Interviewer: The target is trans-aconitate 2-methyltransferase from Micromonosporaceae, possibly just one domain of it.

Its sequence is: MNTSISTAINRRAWDRQARLALPDDRPMTPGRVEWTQYPGHGPGIELFGEVSGLTVAELGCGSGDNLAPLALRGAECVGVDVAPLQITRARTRWGHLPIRFQCADARIFLARTHPLDICFSIFGAVGLCPPGQLLPLISRHLRPGGRLLFSVPHPRWLGSRRTMMRLADGSRLPVARWTSGPQGWRAAVTASGLRCLEVEAIDSPTGEVCCLLVSAQRAGGGSSA

The starting minibinder is: NIIEEIKELMKKLESHPKGKELAEYLKEDLEEYMEDYKKGLLSKETAEEYIDPFYKYLEEIKK

Folding the sequences together gives this model.
């Protein structure tokens, strides 16, 4: 089956979240890149370095809020999400910027894309799609020296959220996640053929670990910095 | 139109042994997407992007 049950479960959950948010969506001004569950906390756009003229894809872009600041910095941006109503949100919020949004499974998108300079995922496809399928595709579709950046919830933060998502109206829907600690993600990234540069555990504002931030690179990047 | 394309997709998936299970998972979602389209929450372009992989899946299972 080209489309998995886990993809359908996740699509349904994120579309339901989108339906609750759509009435309030409007054209927006780019904000901060948010790598954690806590707005304003942790690193931001600086992790990307200089992006002007680079091709950048976000896998599981949702509302597009994390991609928009990169477009403002001159990156050639594409946002991909399997959930059609999240793409509707993104187009409503960012249709005034030169960002391409596409409703697609990340794995199908990667199989059809030109090589990327940067691929990233913020609580997106890298934790919501089988890593053994997704990470090798990312590796093959990054340019030599291209980078993968992603954040995922730390397993200790997840609790019941591991299998359920709570929506703003109080309802709960199942969600399929692939979770691991720092060593597991390092192993998965390395097994995909990427060099794992860093796996950082980030604490919440109150001190409890909340997410893992991972950076990786495809071999063949220039040695002259 | 996109509504007719969605209905046709469902018929084709339901009629094939390998497509029937997927059709069961998609039925509620596709019905909701048709309503979203009628309400203007879902564009024709986005809906086509969503259903295209399922049409390609039908091509694969016909073999």
């Amino acid at each position: 089956m080209n489309t998995s049950i886990s993809t359908a479960i996740n699509r349904r959950a994120w579309d339901r979240q989108a339906r609750l948010a759509l009435p309030d969506d409007r054209p927006m001004t780019p904000g901060r890149v948010e790598w954690t569950q806590y707005p304003g906390h942790g690193p931001g756009i600086e992790l990307f370095g200089e992006v002007s003229g680079l091709t950048v894809a976000e896998l599981g872009c949702g509302s597009g809020d994390n991609l928009a600041p990169l477009a403002l910095r001159g990156a050639e941006c594409v946002g991909v999400d399997v959930a059609p109503l999240q793409i509707t949100r993104a187009r409503t919020r960012w249709g005034h910027l030169p960002i391409r949004f596409q409703c697609a499974d990340a794995r199908i998108f990667l199989a059809r894309t030109h090589p990327l300079d940067i691929c990233f995922s913020i609580f997106g496809a890298v934790g919501l799609c089988p890593p053994g399928q997704l990470l090798p595709l990312i590796s093959r579709h990054l340019r030599p020296g291209g980078r993968l950046l992603f954040s995922v919830p730390h397993p200790r933060w997840l609790g019941s959220r591991r299998t359920m998502m709570r929506l703003a109206d109080g309802s709960r829907l199942p969600v399929a996640r692939w979770t691991s600690g720092p060593q597991g993600w390092r192993a998965a990234v390395t097994a995909s053929g990427l060099r794992c540069l860093e796996v950082e555990a980030i604490d919440s504002p109150t001190g409890e670990v909340c997410c893992l931030l991972v950076s990786a690179q495809r071999a063949g990047g220039g040695s002259s910095a | 139109n996109i509504i007719e394309e969605i209905k046709e997709l469902m018929k084709k998936l339901e009629s094939h042994p390998k497509g029937k299970e997927l059709a069961e998972y998609l039925k509620e979602d596709l019905e909701e997407y048709m309503e979203d389209y009628k309400k203007g929450l879902l564009s024709k372009e986005t809906a086509e992007e969503y259903i295209d992989p399922f049409y390609k899946y039908l091509e694969e299972i016909k073999k």

What is the site like?

Designer: It takes in a helix near the target's N-terminus, carrying R11, R12 and D15, a helical patch around P84, and a stretch from the strand at Q102 to R112. Every structure here is predicted, and every change in binding is computed from those structures rather than measured.

Interviewer: Does D36Y/L42F/E45D hurt or help binding to the target?

Designer: It is predicted to hurt. The binder gains aromatic rings in helix 2 and the following loop, and an acid in helix 3 gets shorter. Neither the start nor this mutant can be placed reliably on the target, so contacts offer no explanation.

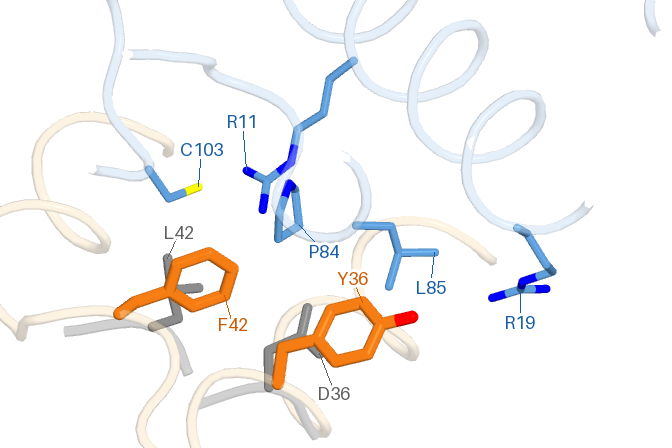
L42F and D36Y near target R19, P84 and L85, with the old binder overlaid on the new pose, old side chains gray, new ones orange and target residues blue. In every panel, a dashed line is a polar contact in that particular model; some don't hold up in repeat predictions, and the text doesn't count them.

Interviewer: Should D36Y/T46V be avoided?

Designer: Yes, predicted binding drops. The same tyrosine comes with a swap of hydroxyl for methyl in helix 3, and the binder's placement remains uncertain.

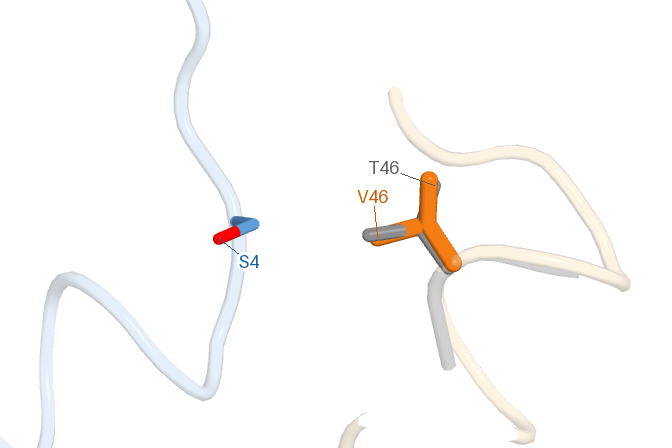
T46V near target S4, with the old binder overlaid on the new pose.

Interviewer: Is Y25F/D36K worth synthesizing if I want tighter binding?

Designer: No, it is expected to bind worse. Helix 2 loses a hydroxyl and has a charge reversed, with no dependable interface to show which matters.

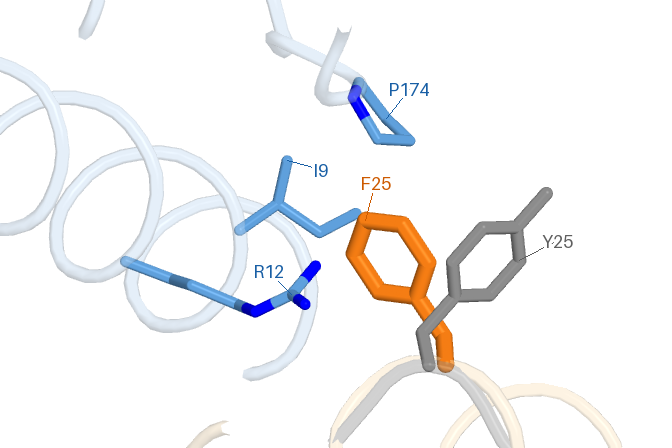
Y25F near target I9, R12 and P174, with the old binder overlaid on the new pose.

Interviewer: Your verdict on D52E: tighter, looser or the same?

Designer: About the same, as modelled. This helix 3 acid grows by one carbon, and there is still no clear binding mode. The start remains the running best.

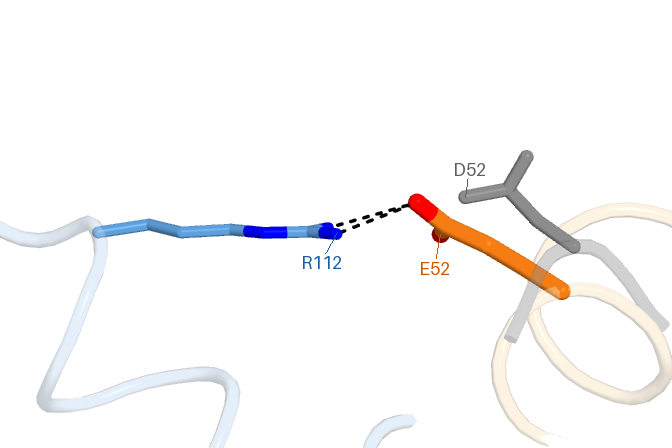
D52E near target R112.

Interviewer: Is E32K/Y33W/D36A worse at binding than the running best?

Designer: Yes, it is predicted to be worse. Helix 2 loses two acids and gains a lysine and a larger ring. That charge shift may suit an arginine-rich site poorly, but without a trustworthy placement this is a guess.

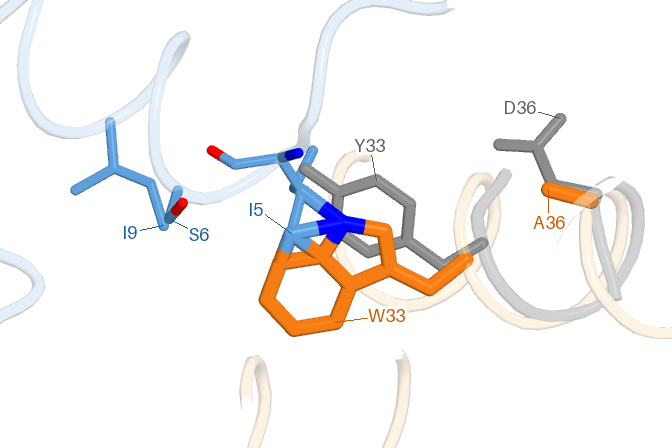
Y33W and D36A near target I5, S6 and I9, with the old binder overlaid on the new pose.

Interviewer: Would D29Y/E60Q be a step backward?

Designer: Yes, computed binding worsens. Helices 2 and 3 each lose an acid, but the complex is too uncertain to blame either swap.

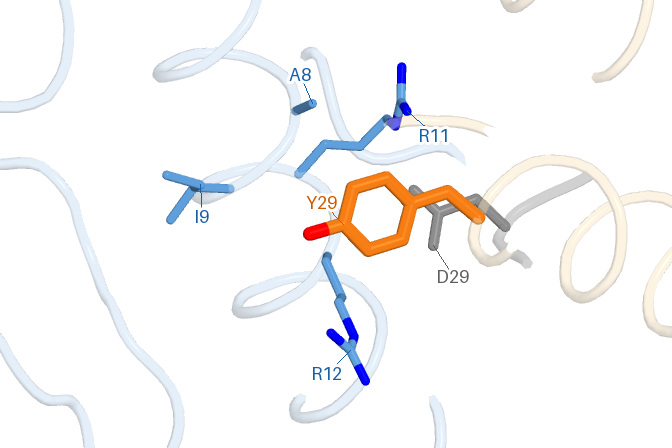
D29Y near target A8, I9, R11 and R12.

Interviewer: Does E49Q hurt or help?

Designer: It helps in the prediction, and becomes the running best. The binder now takes a well-defined position, with Q49 in helix 3 resting against target Q102 and C103 and hydrogen bonding to the C103 backbone. Glutamine is about the size of glutamate, but it is neutral and can donate a hydrogen bond, which probably suits an exposed strand backbone better.

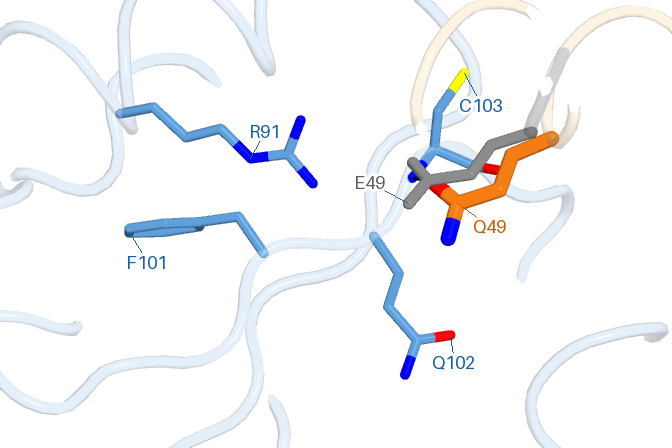
E49Q near target R91, Q102 and C103.

Interviewer: Should I avoid Y33D/Y57E?

Designer: Yes, predicted binding drops sharply, and the placement becomes unreliable. In the running best, Y33 in helix 2 hydrogen bonds to target D15 and lies against both D15 and P84. An aspartate would give up that ring and might repel target D15. Binder Y57 in helix 3 has no consistent contact here, so I suspect position 33, though the swaps are not separated.

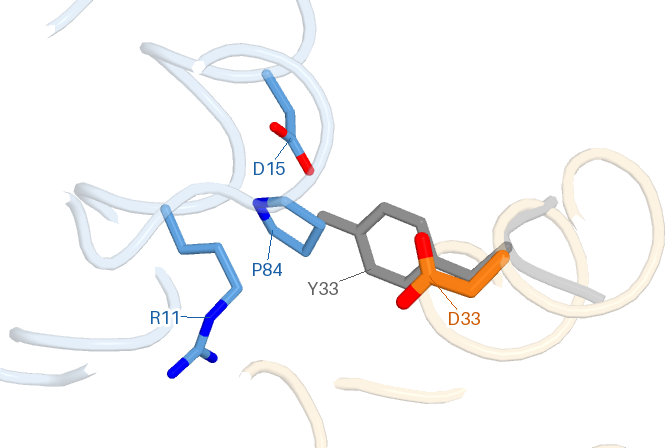
Y33D near target R11, D15 and P84, with the mutant overlaid on the earlier design's pose.

Interviewer: Is Q49L worth making for tighter binding?

Designer: No, it is expected to bind far worse, and it no longer settles in a clear position. Leucine's side chain cannot make the hydrogen bond to target C103. This suggests that removing the charge at binder position 49 is not enough, and that the amide itself is useful.

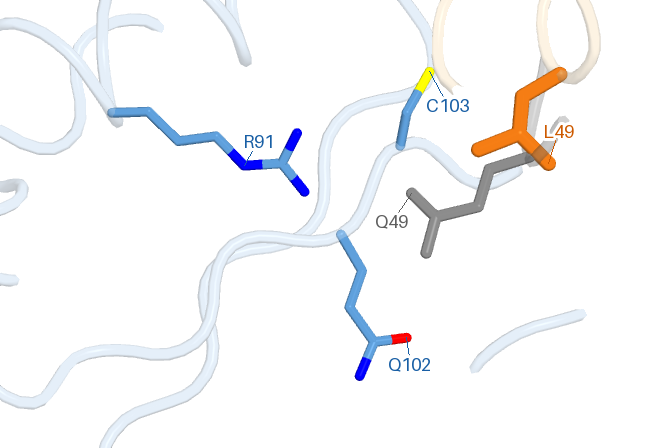
Q49L near target R91, Q102 and C103.

Interviewer: Give me a verdict on D29S: tighter, looser or the same?

Designer: Looser, by prediction. D29 in the binder's helix 2 forms a salt bridge with target R12. With neutral serine the placement turns uncertain, plausibly because that charge pair helps hold the helix.

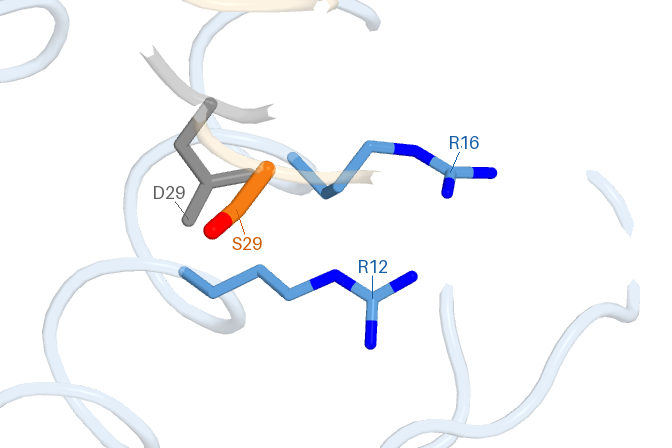
D29S near target R12 and R16.

Interviewer: Does L41I bind worse than the running best?

Designer: No, it is predicted to be far better, and it is carried forward with E49Q. This loop residue hydrogen bonds through its backbone to target T88 either way. Elsewhere, binder E28 gains salt bridges with target R12 and R16, and binder T46 meets target I87. Binder Y25 leaves target A8 and I9, and binder L42 leaves target L85. Isoleucine branches closer to the backbone, so it may reshape the loop and reseat the helices, but its own contacts don't explain the gain.

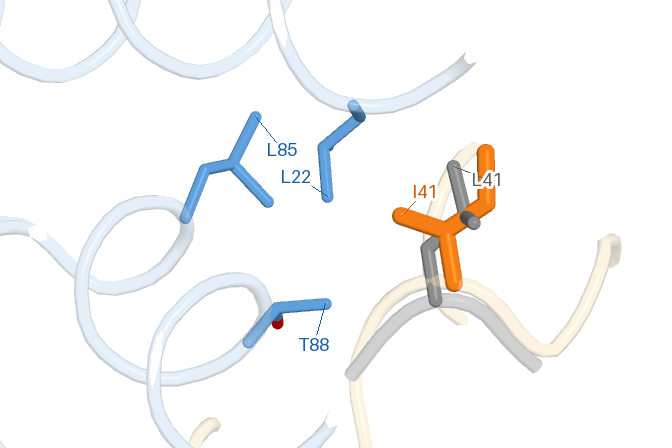
L41I near target L22, L85 and T88.

Interviewer: Would Y50I/D52E/P53M be a step backward?

Designer: No, it is a large predicted step forward, and all three helix 3 swaps are kept. Binder P53 touches target I108, whereas M53 lies against target V82, A104 and D105. Binder I50 keeps the tyrosine's contact with target P84 but gives up target R11, which now hydrogen bonds to binder Y33. Either acid at position 52 pairs with target R112. Binder Y25 also gains target I9 and R12, while the links from binder E28 to target R16 and binder T46 to target I87 disappear.

Replacing proline may steady the helix while methionine fills a partly nonpolar patch. D52E alone looks neutral in the starting design, but no single swap can take the credit here.

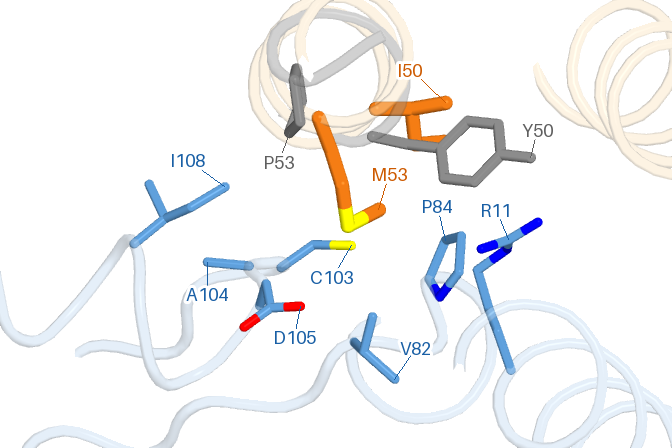
P53M and Y50I near target R11, V82, P84, A104, D105 and I108.

Interviewer: Say whether D29W hurts or helps.

Designer: It hurts badly, as modelled. Binder D29 now bridges to both target R11 and R12. Tryptophan lies against those arginines and target A8 but cannot pair with their charges. Binder E28 and Y25 also lose their bonds to target R12, and Y25 slips off target I9. Since serine does poorly too, this position probably needs negative charge.

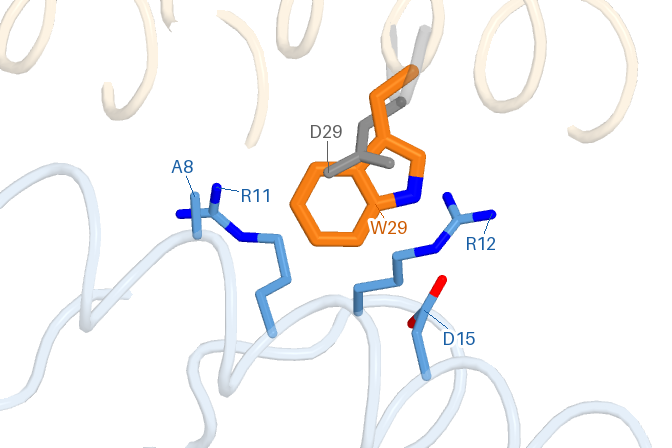
D29W near target A8, R11, R12 and D15.

Interviewer: Should G19H/K56F be avoided?

Designer: No, it boosts predicted binding and becomes the running best. In the binder's helix 3, K56 touches target I108, while F56 covers both R107 and I108. Binder E60 gains a salt bridge with target R107, although binder Y25 loses target I9. A ring probably suits that arginine and isoleucine better than a positive lysine does. Loop position 19 makes no lasting target contact before or after, but an indirect contribution is possible.

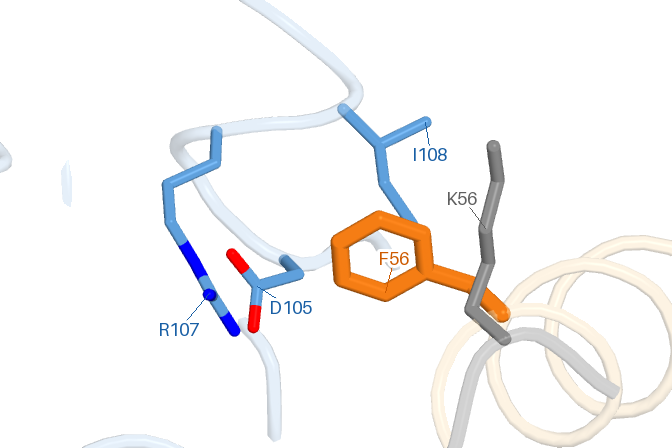
K56F near target D105, R107 and I108.

Interviewer: Is Q49A/E60D worth synthesizing for tighter binding?

Designer: No, it is expected to bind worse. Binder A49 still touches target C103 but loses the hydrogen bond and the contact with target Q102. Near the end of helix 3, binder D60 keeps the hydrogen bond to target S4 but loses the salt bridge to target R107, perhaps for lack of reach. Binder Y57 shifts from target D105 to S4, and binder T46 picks up target C103. Either swap could cause the decline.

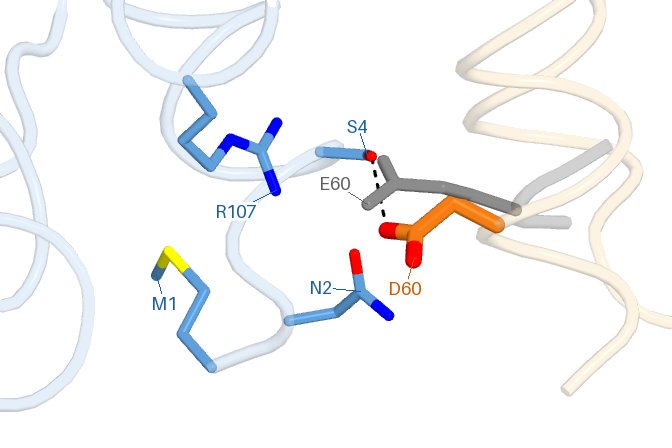
E60D near target M1, N2, S4 and R107.

Interviewer: And Y33A/F56L: tighter, looser or the same?

Designer: Looser, in the prediction. Binder A33 loses the tyrosine's hydrogen bonds to target R11 and D15 and its contact with target P84. Binder L56 keeps target I108 but not R107. Binder E60 also lets go of target S4 and R107, and binder Y57 of target T7. New contacts from binder E21 and Y25 around target I5 and I9 apparently don't compensate. Both rings may matter, but their shares are unknown.

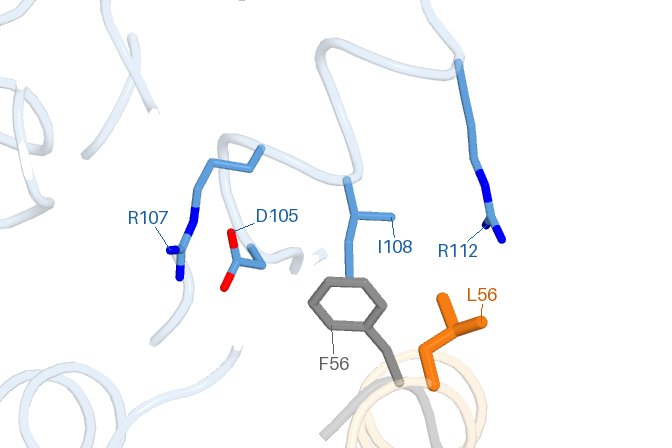
F56L near target D105, R107, I108 and R112.

Interviewer: Which design comes out best overall?

Designer: The one carrying G19H/L41I/E49Q/Y50I/D52E/P53M/K56F. It has a confidently modelled interface and is predicted to bind far better than the start.

Its sequence is: NIIEEIKELMKKLESHPKHKELAEYLKEDLEEYMEDYKKGILSKETAEQIIEMFYFYLEEIKK

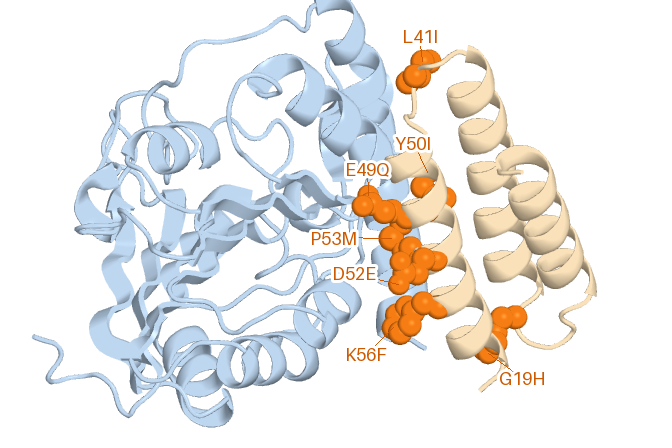
The whole final complex, with the target pale blue, the binder pale orange and side chains that differ from the start as orange spheres.

Interviewer: So what does this target want from a binder?

Designer: The predictions favor acids facing its arginines. In the binder's helix 2, D29 is the clearest case, pairing with target R11 and R12, while binder E28, E32 and D36 between them engage target R12, R16 and R19. Binder Y33 adds a ring against target P84 and a hydroxyl for hydrogen bonding. In the following loop, isoleucine is favored over leucine at 41, possibly for its shape.

In helix 3, they favor glutamine at 49 for the target's C103 backbone, and glutamates at 45, 52 and 60 pair with target R91, R112 and R107. Nonpolar I50, M53 and F56 supply packing, though each is supported only in combination with other swaps.

They argue against removing the binder's charge at 29, putting glutamate or leucine at 49 and, less certainly, trimming the rings at 33 and 56 or shortening the acid at 60.